Designing a minibinder against a cystatin domain

The starting design is an 85-residue helical minibinder that rests its third and fourth helices against the target, a cystatin domain-containing protein from Bilateria. All structures and outcomes described here are computed, and none comes from a binding experiment.

Target sequence: MMCGGTSDVKSADEEIQSIVNQVKNAAEEKAGKKFDTFVAVQYKSQVVAGTNYFVKVNVGDSHIHLRVFKPLPHTGASAELSDLQKGKTVDDPIEYF

Starting binder: GNLNLSGGVMSLRDLFEALKEIKRYLENGEVDKAVKYFKRVVDRFPEEYREVSKEFLELVIKNPEPARKGLEDVLPFLRREIARQ

Structure prediction before any mutation:
């Protein structure tokens, strides 16, 4: 069933890659391994007094989905990793988590 | 925490307390109360948060559980911002 609580899926761009780069170390800690490949592929977003991004990331041998909270720009704050799902494929749909 | 609903624009702490109350309503399955309260206070939120909060209100109406989970990210961030002041 398609989740109706996020935006339509979009191709990642340089802005989304920059956001996931901000949380790469946290993602490696949570996943328990280093990622030599860390390429954002697709994402959905939700506005929540900031923005939550749900990002499909190619990590080389598999994909992961990240939930990343980006505070409003005026705060000057960096993105924060909220949650991570391992063991994904390129074809697994991005769903709410 | 109860908010003082008289007077002018809310502080960052008032915003935090308002969103905490909205989260409490959502945790209890009281979506209609959350929406009613949110509509009552949103125009008094700090200016930088006002428009984004109106968009967030639409998420609360449309998909309350994702909205509730989003507050789990927002509230700790706001608490840290308040502590920096």
């Amino acid at each position: 069933m398609m989740c109706g609580g996020t935006s339509d899926v979009k191709s990642a761009d340089e802005e989304i890659q920059s956001i996931v780069n901000q949380v790469k170390n946290a993602a490696e800690e949570k996943a328990g391994k280093k990622f030599d490949t860390f390429v954002a592929v697709q994402y959905k977003s939700q506005v929540v007094a900031g923005t939550n991004y749900f990002v499909k990331v190619n990590v080389g041998d598999s994909h992961i989905h990240l939930r990343v909270f980006k505070p409003l720009p005026h705060t000057g704050a960096s993105a924060e990793l909220s949650d991570l799902q391992k063991g994904k494929t390129v074809d697994d749909p991005i769903e709410y988590f | 925490g109860n908010l003082n609903l008289s007077g002018g624009v809310m502080s960052l702490r008032d915003l935090f307390e308002a969103l905490k109350e909205i989260k409490r309503y959502l945790e209890n399955g009281e979506v209609d109360k959350a929406v009613k309260y949110f509509k009552r206070v949103v125009d008094r939120f700090p200016e930088e948060y006002r428009e984004v909060s109106k968009e967030f209100l639409e998420l609360v109406i449309k998909n309350p559980e994702p909205a509730r989970k989003g507050l789990e990210d927002v509230l700790p961030f706001l608490r840290r911002e308040i502590a920096r002041q």

On helix 3, the binder's Y49, V52 and F56 cover the target's V47, V48, A49 and L72, with Y49 also reaching H74. On helix 4, the binder's V74 and F77 meet the target's F69 and nearby residues, while its D73 and R80 form salt bridges with the target's R67 and E80, respectively. Each round changes the best design so far and is compared with it.

Round 1 combines L15Y, V52A and F56H, and the modelled interface improves. Y15, on helix 1, reaches the target's A49, where leucine had no steady contact. The smaller A52 keeps the target's L72 but gives up V47 and A49, and H56 takes over the contact with V48. Extra coverage by tyrosine may help, but no single change can be credited. All three are carried forward.

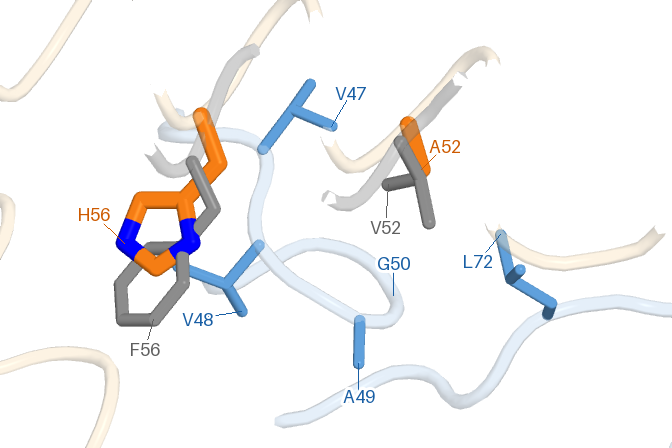
V52A and F56H beside target V47, V48, A49 and L72, with old side chains gray, new ones orange and target residues blue. The close-ups each come from a single predicted structure, whose polar contacts are dashed; the discussion ignores those that don't recur across predictions.

Round 2 tries Y49V with E55M, which is predicted to impair binding greatly. The binder no longer settles into a reliable position. Y49 had spanned the target's A49, L72 and H74, and E55 lay against V47. Valine is probably too short to replace the ring, though the methionine may contribute.

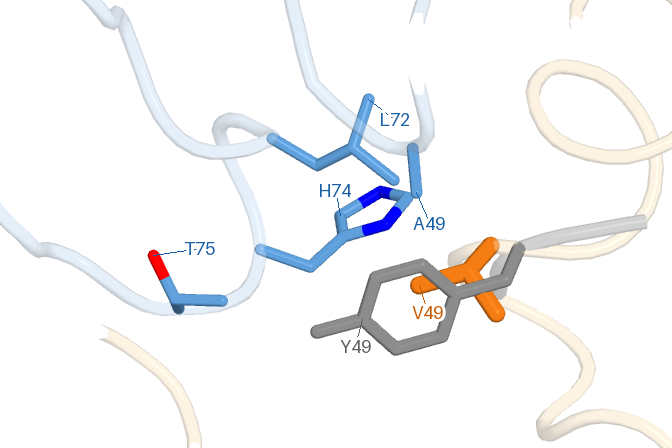
Y49V with target A49, L72, H74 and T75.

In round 3, Y15M and E81P make the modelled interface deteriorate sharply, leaving its geometry uncertain. Methionine replaces the ring beside the target's A49. E81 only grazed the target's T75, but a proline late in helix 4 could disrupt the backbone.

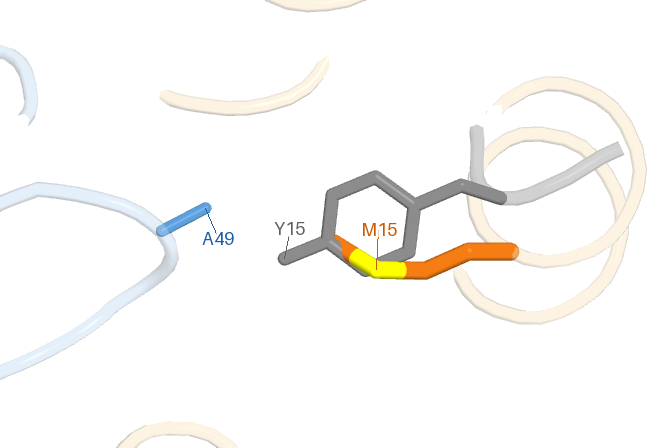
Y15M beside target A49.

Round 4 pairs G70H with F77V, and predicted binding falls steeply. No dependable arrangement emerges. F77 had covered the target's F69, P71, T75 and A77, a patch valine could hardly fill. Histidine also adds bulk where glycine skimmed the target's V48 and N52, so either change could be responsible.

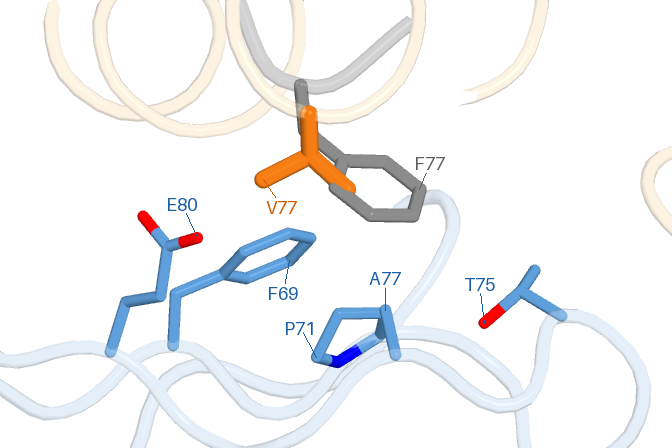
F77V with target F69, P71, T75 and A77.

Round 5 makes H56N alone, and the modelled interface deteriorates severely, with no trustworthy placement of the binder. Histidine had rested against the target's V48, as phenylalanine did before it. A flat ring seems to suit that nonpolar side chain better than a small polar amide.

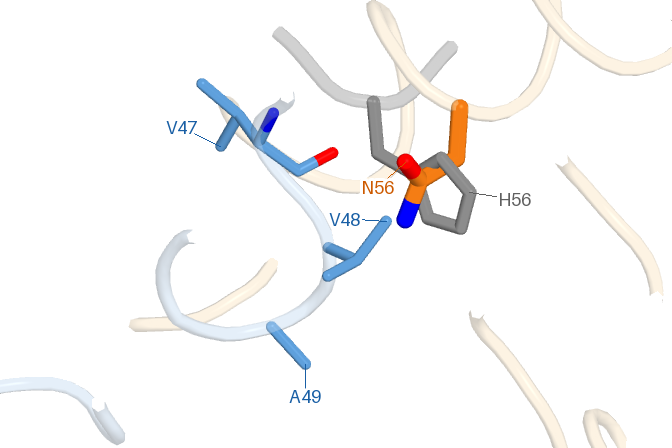
H56N near target V47, V48 and A49.

Round 6 brings Y15R and V74A, which are predicted to impair binding. R15 only brushes the target's A49, and A74 keeps F69 but loses V48 and A49. The binder's Y49 also leaves A49, although H56 gains the target's V47. Thinner coverage of this nonpolar loop is a plausible cause.

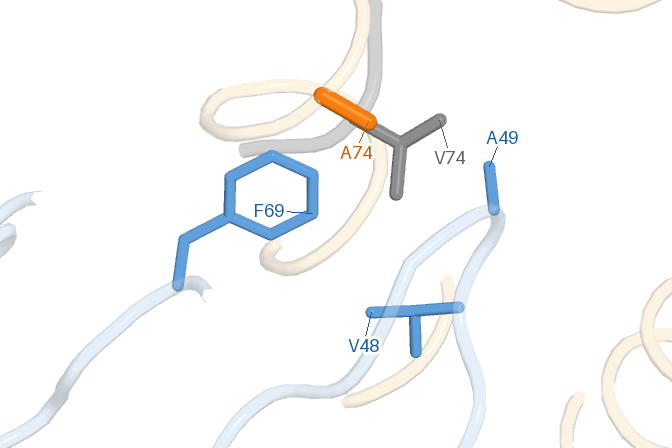
V74A with target V48, A49 and F69.

Round 7 introduces D73P, and the modelled interface improves. Aspartate had hydrogen-bonded to the target's N52 and S82 and paired with R67. Proline gives these up and keeps only the contact with F69, while the binder's K69 regains a backbone hydrogen bond to R67 seen in the starting design. A compact nonpolar ring may suit F69 better than a carboxylate, which is costly to strip of water. P73 is kept.

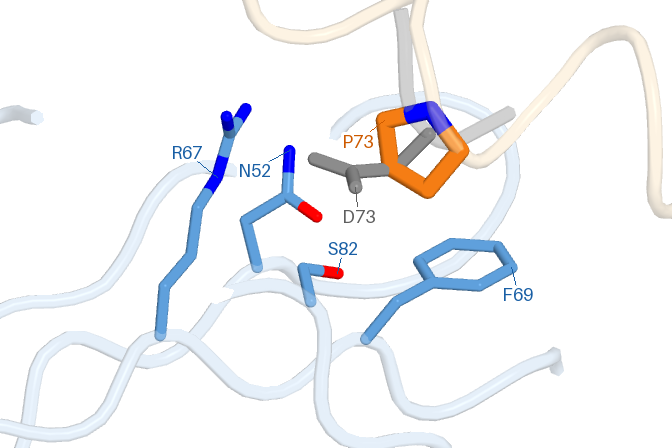
D73P among target N52, R67, F69 and S82.

Round 8 combines E48Q, Y49W and E81S, and predicted binding is much poorer. The binder's placement becomes unclear. E48 and Y49 had both met the target's H74, while E81 was peripheral. Tryptophan may be too large for the tyrosine's site, but its effect is not isolated.

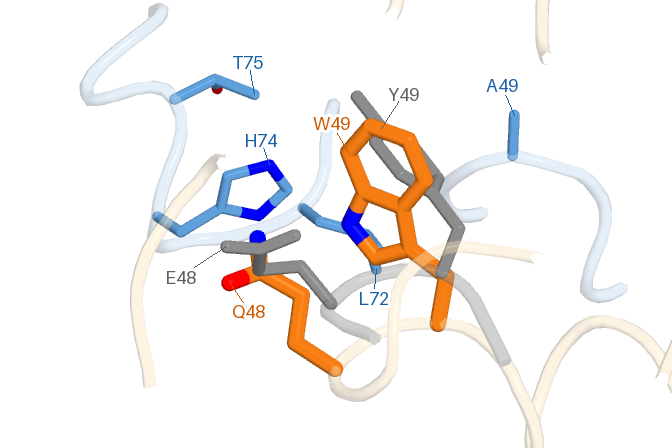
Y49W and E48Q, with the variant laid onto the earlier design's pose, near target A49, L72 and H74.

With Y15E, Y49T and G70H in round 9, the modelled interface deteriorates badly. No convincing complex forms. Both tyrosine rings beside the target's A49 are gone, and histidine may crowd the spot where the backbone of G70 was hydrogen-bonding to the target's N52.

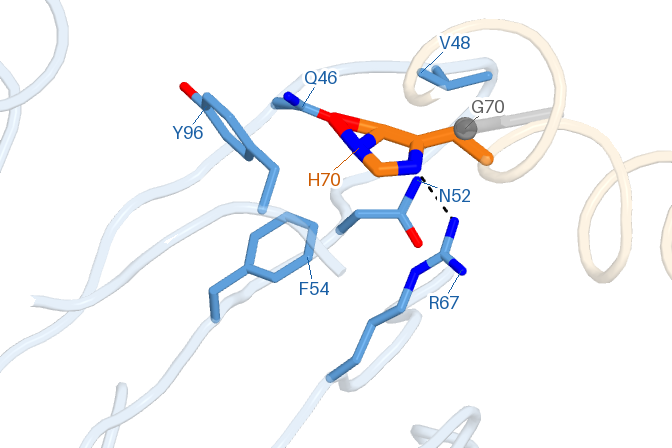
G70H with target Q46, V48, N52 and R67.

Round 10 tests Y49F alone, and it is predicted to impair binding greatly. The ring keeps the target's A49 and L72 but trades H74 for V47 and V48. The binder's A52 gains V47, yet its E48, E55 and H56 lose the target's H74, V47 and V48, respectively. Since only a hydroxyl is removed, that group appears to help position helix 3, although no hydrogen bond from it is evident.

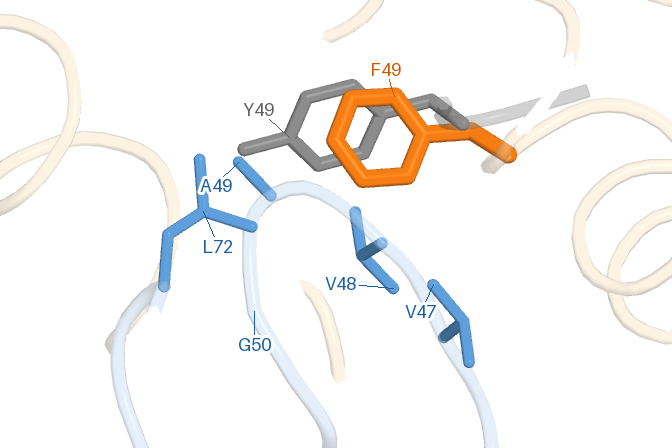
Y49F, with the old binder laid onto the new pose, beside target V47, V48, A49 and L72.

Round 11 makes P66I and K69R on helix 4, and predicted binding improves. Proline had only grazed the target's Q46, whereas I66 lies against its Y96. R69 retains the backbone hydrogen bond to the target's R67 but loses lysine's contact with F97, and the binder's E72 now forms a salt bridge with R67. The new nonpolar contact and the charge pair could both help. The two changes are carried forward together.

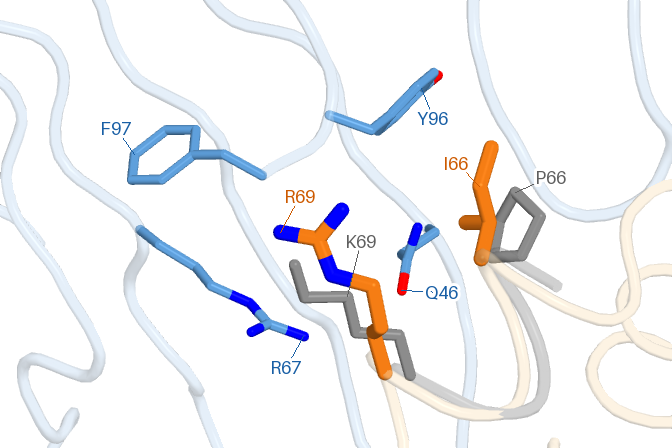
K69R and P66I with target Q46, R67, Y96 and F97.

Round 12 tries Y37F, H56N and V74A, and the modelled interface deteriorates markedly. Position 37, on helix 2, has no steady contact before or after. N56 exchanges the target's V48 for a hydrogen bond to the V47 backbone, and A74 loses A49. The binder's Y15, A52 and L78 gain contacts along that loop, but its E48 and Y49 both leave the target's H74, and E55 leaves V47. The new hydrogen bonds apparently cannot make up for the lost packing.

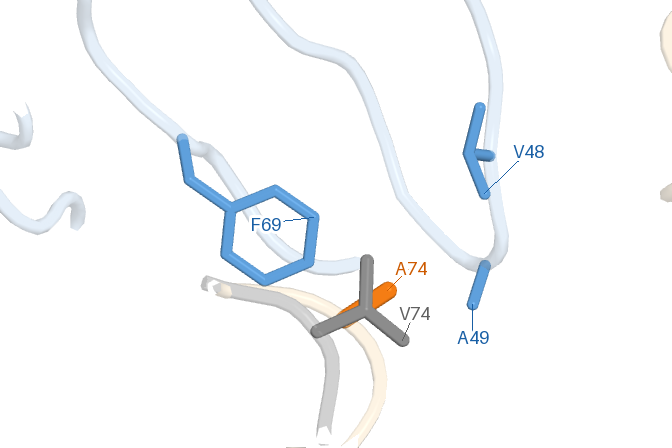
V74A beside target V48, A49 and F69.

In round 13, S53A, E55R and E58L on helix 3 are predicted to impair binding substantially. Position 53 still has no steady contact, R55 meets the target's V47 as glutamate did, and L58 loses a faint touch with G4 and G5. These small differences do not explain so large a loss.

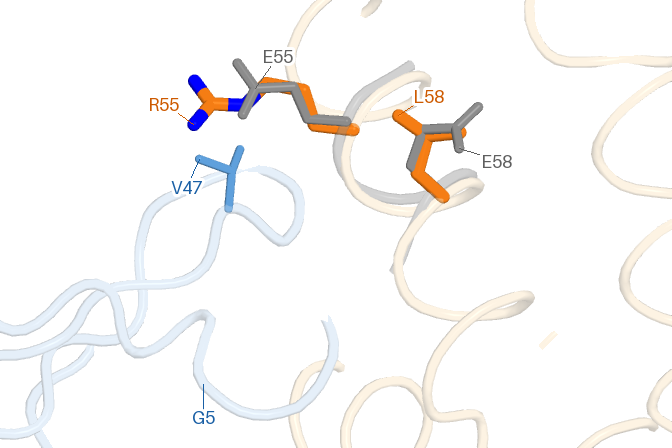
E55R and E58L with target G5 and V47.

Round 14 applies E48M, Y49M and F77I, and the modelled interface is far poorer. The binder finds no well-defined seat. Aliphatic chains replace both the ring by the target's L72 and H74 and the ring by its F69 and P71, which suggests that hydrophobicity alone is not enough.

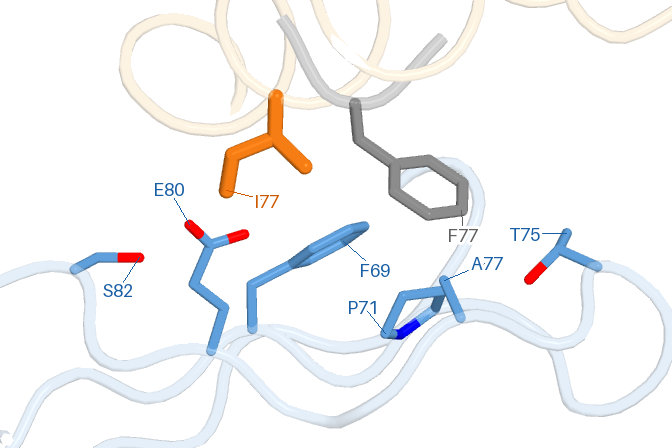
F77I with target F69, P71, T75 and A77.

Round 15 combines I66L, E72L and F77I, and predicted binding drops heavily, with no reliable complex. The changes alter the side chain against the target's Y96, remove the charge paired with its R67 and again take away the ring beside its F69. Their shares cannot be separated.

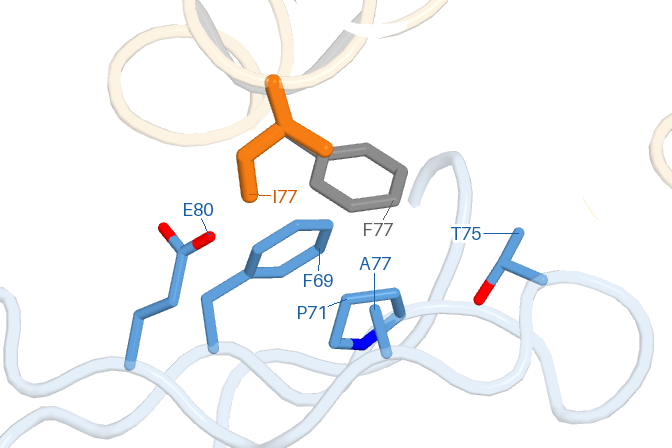
F77I, with the variant laid onto the earlier design's pose, near target F69, P71, T75 and A77.

Round 16 pairs H56N with L59N, and the modelled interface deteriorates. N56 makes only glancing contact with the target's V47 and V48. N59 leaves the target's Q46 for G4, where it forms a backbone-to-backbone hydrogen bond, and the binder's I66 gains a backbone hydrogen bond to Q46. As before, added polar bonds do not seem to repay the loss of the ring at 56.

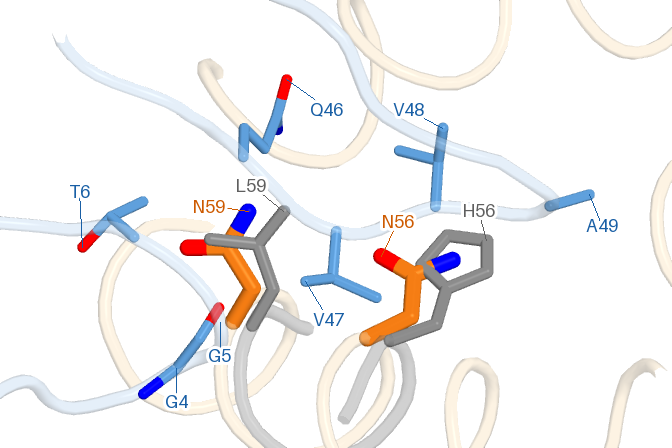
L59N and H56N with target G4, Q46, V47 and V48.

The best design overall comes from round 11 and carries L15Y, V52A, F56H, P66I, K69R and D73P. Its interface is modelled with confidence, and it is predicted to bind far better than the starting design.

Final binder: GNLNLSGGVMSLRDYFEALKEIKRYLENGEVDKAVKYFKRVVDRFPEEYREASKEHLELVIKNPEIARRGLEPVLPFLRREIARQ

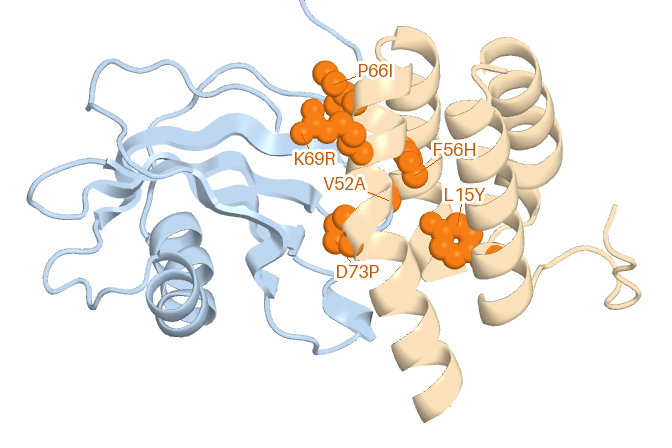
The final complex, with the target pale blue, the binder pale orange and side chains that differ from the start as orange spheres.

For this target, the predictions favor close, largely nonpolar coverage of its V47 to A49 loop and the surface around its F69 and L72. Single changes give the clearest guidance: the binder does best with tyrosine at 49, reaching the target's H74, histidine rather than asparagine at 56, against V48, and proline rather than aspartate at 73, against F69.

Combined changes lend more tentative support to the binder's aromatic Y15 and F77, its V74 for filling space beside the target's V48 and A49, and its small A52 and G70. Around the edge, the favored design sets I66 against the target's Y96, and pairs its E72 and R80 with the target's R67 and E80. The predictions argue against replacing the rings with smaller or aliphatic side chains, removing the hydroxyl of Y49, or giving up packing on the target's loop for extra hydrogen bonds.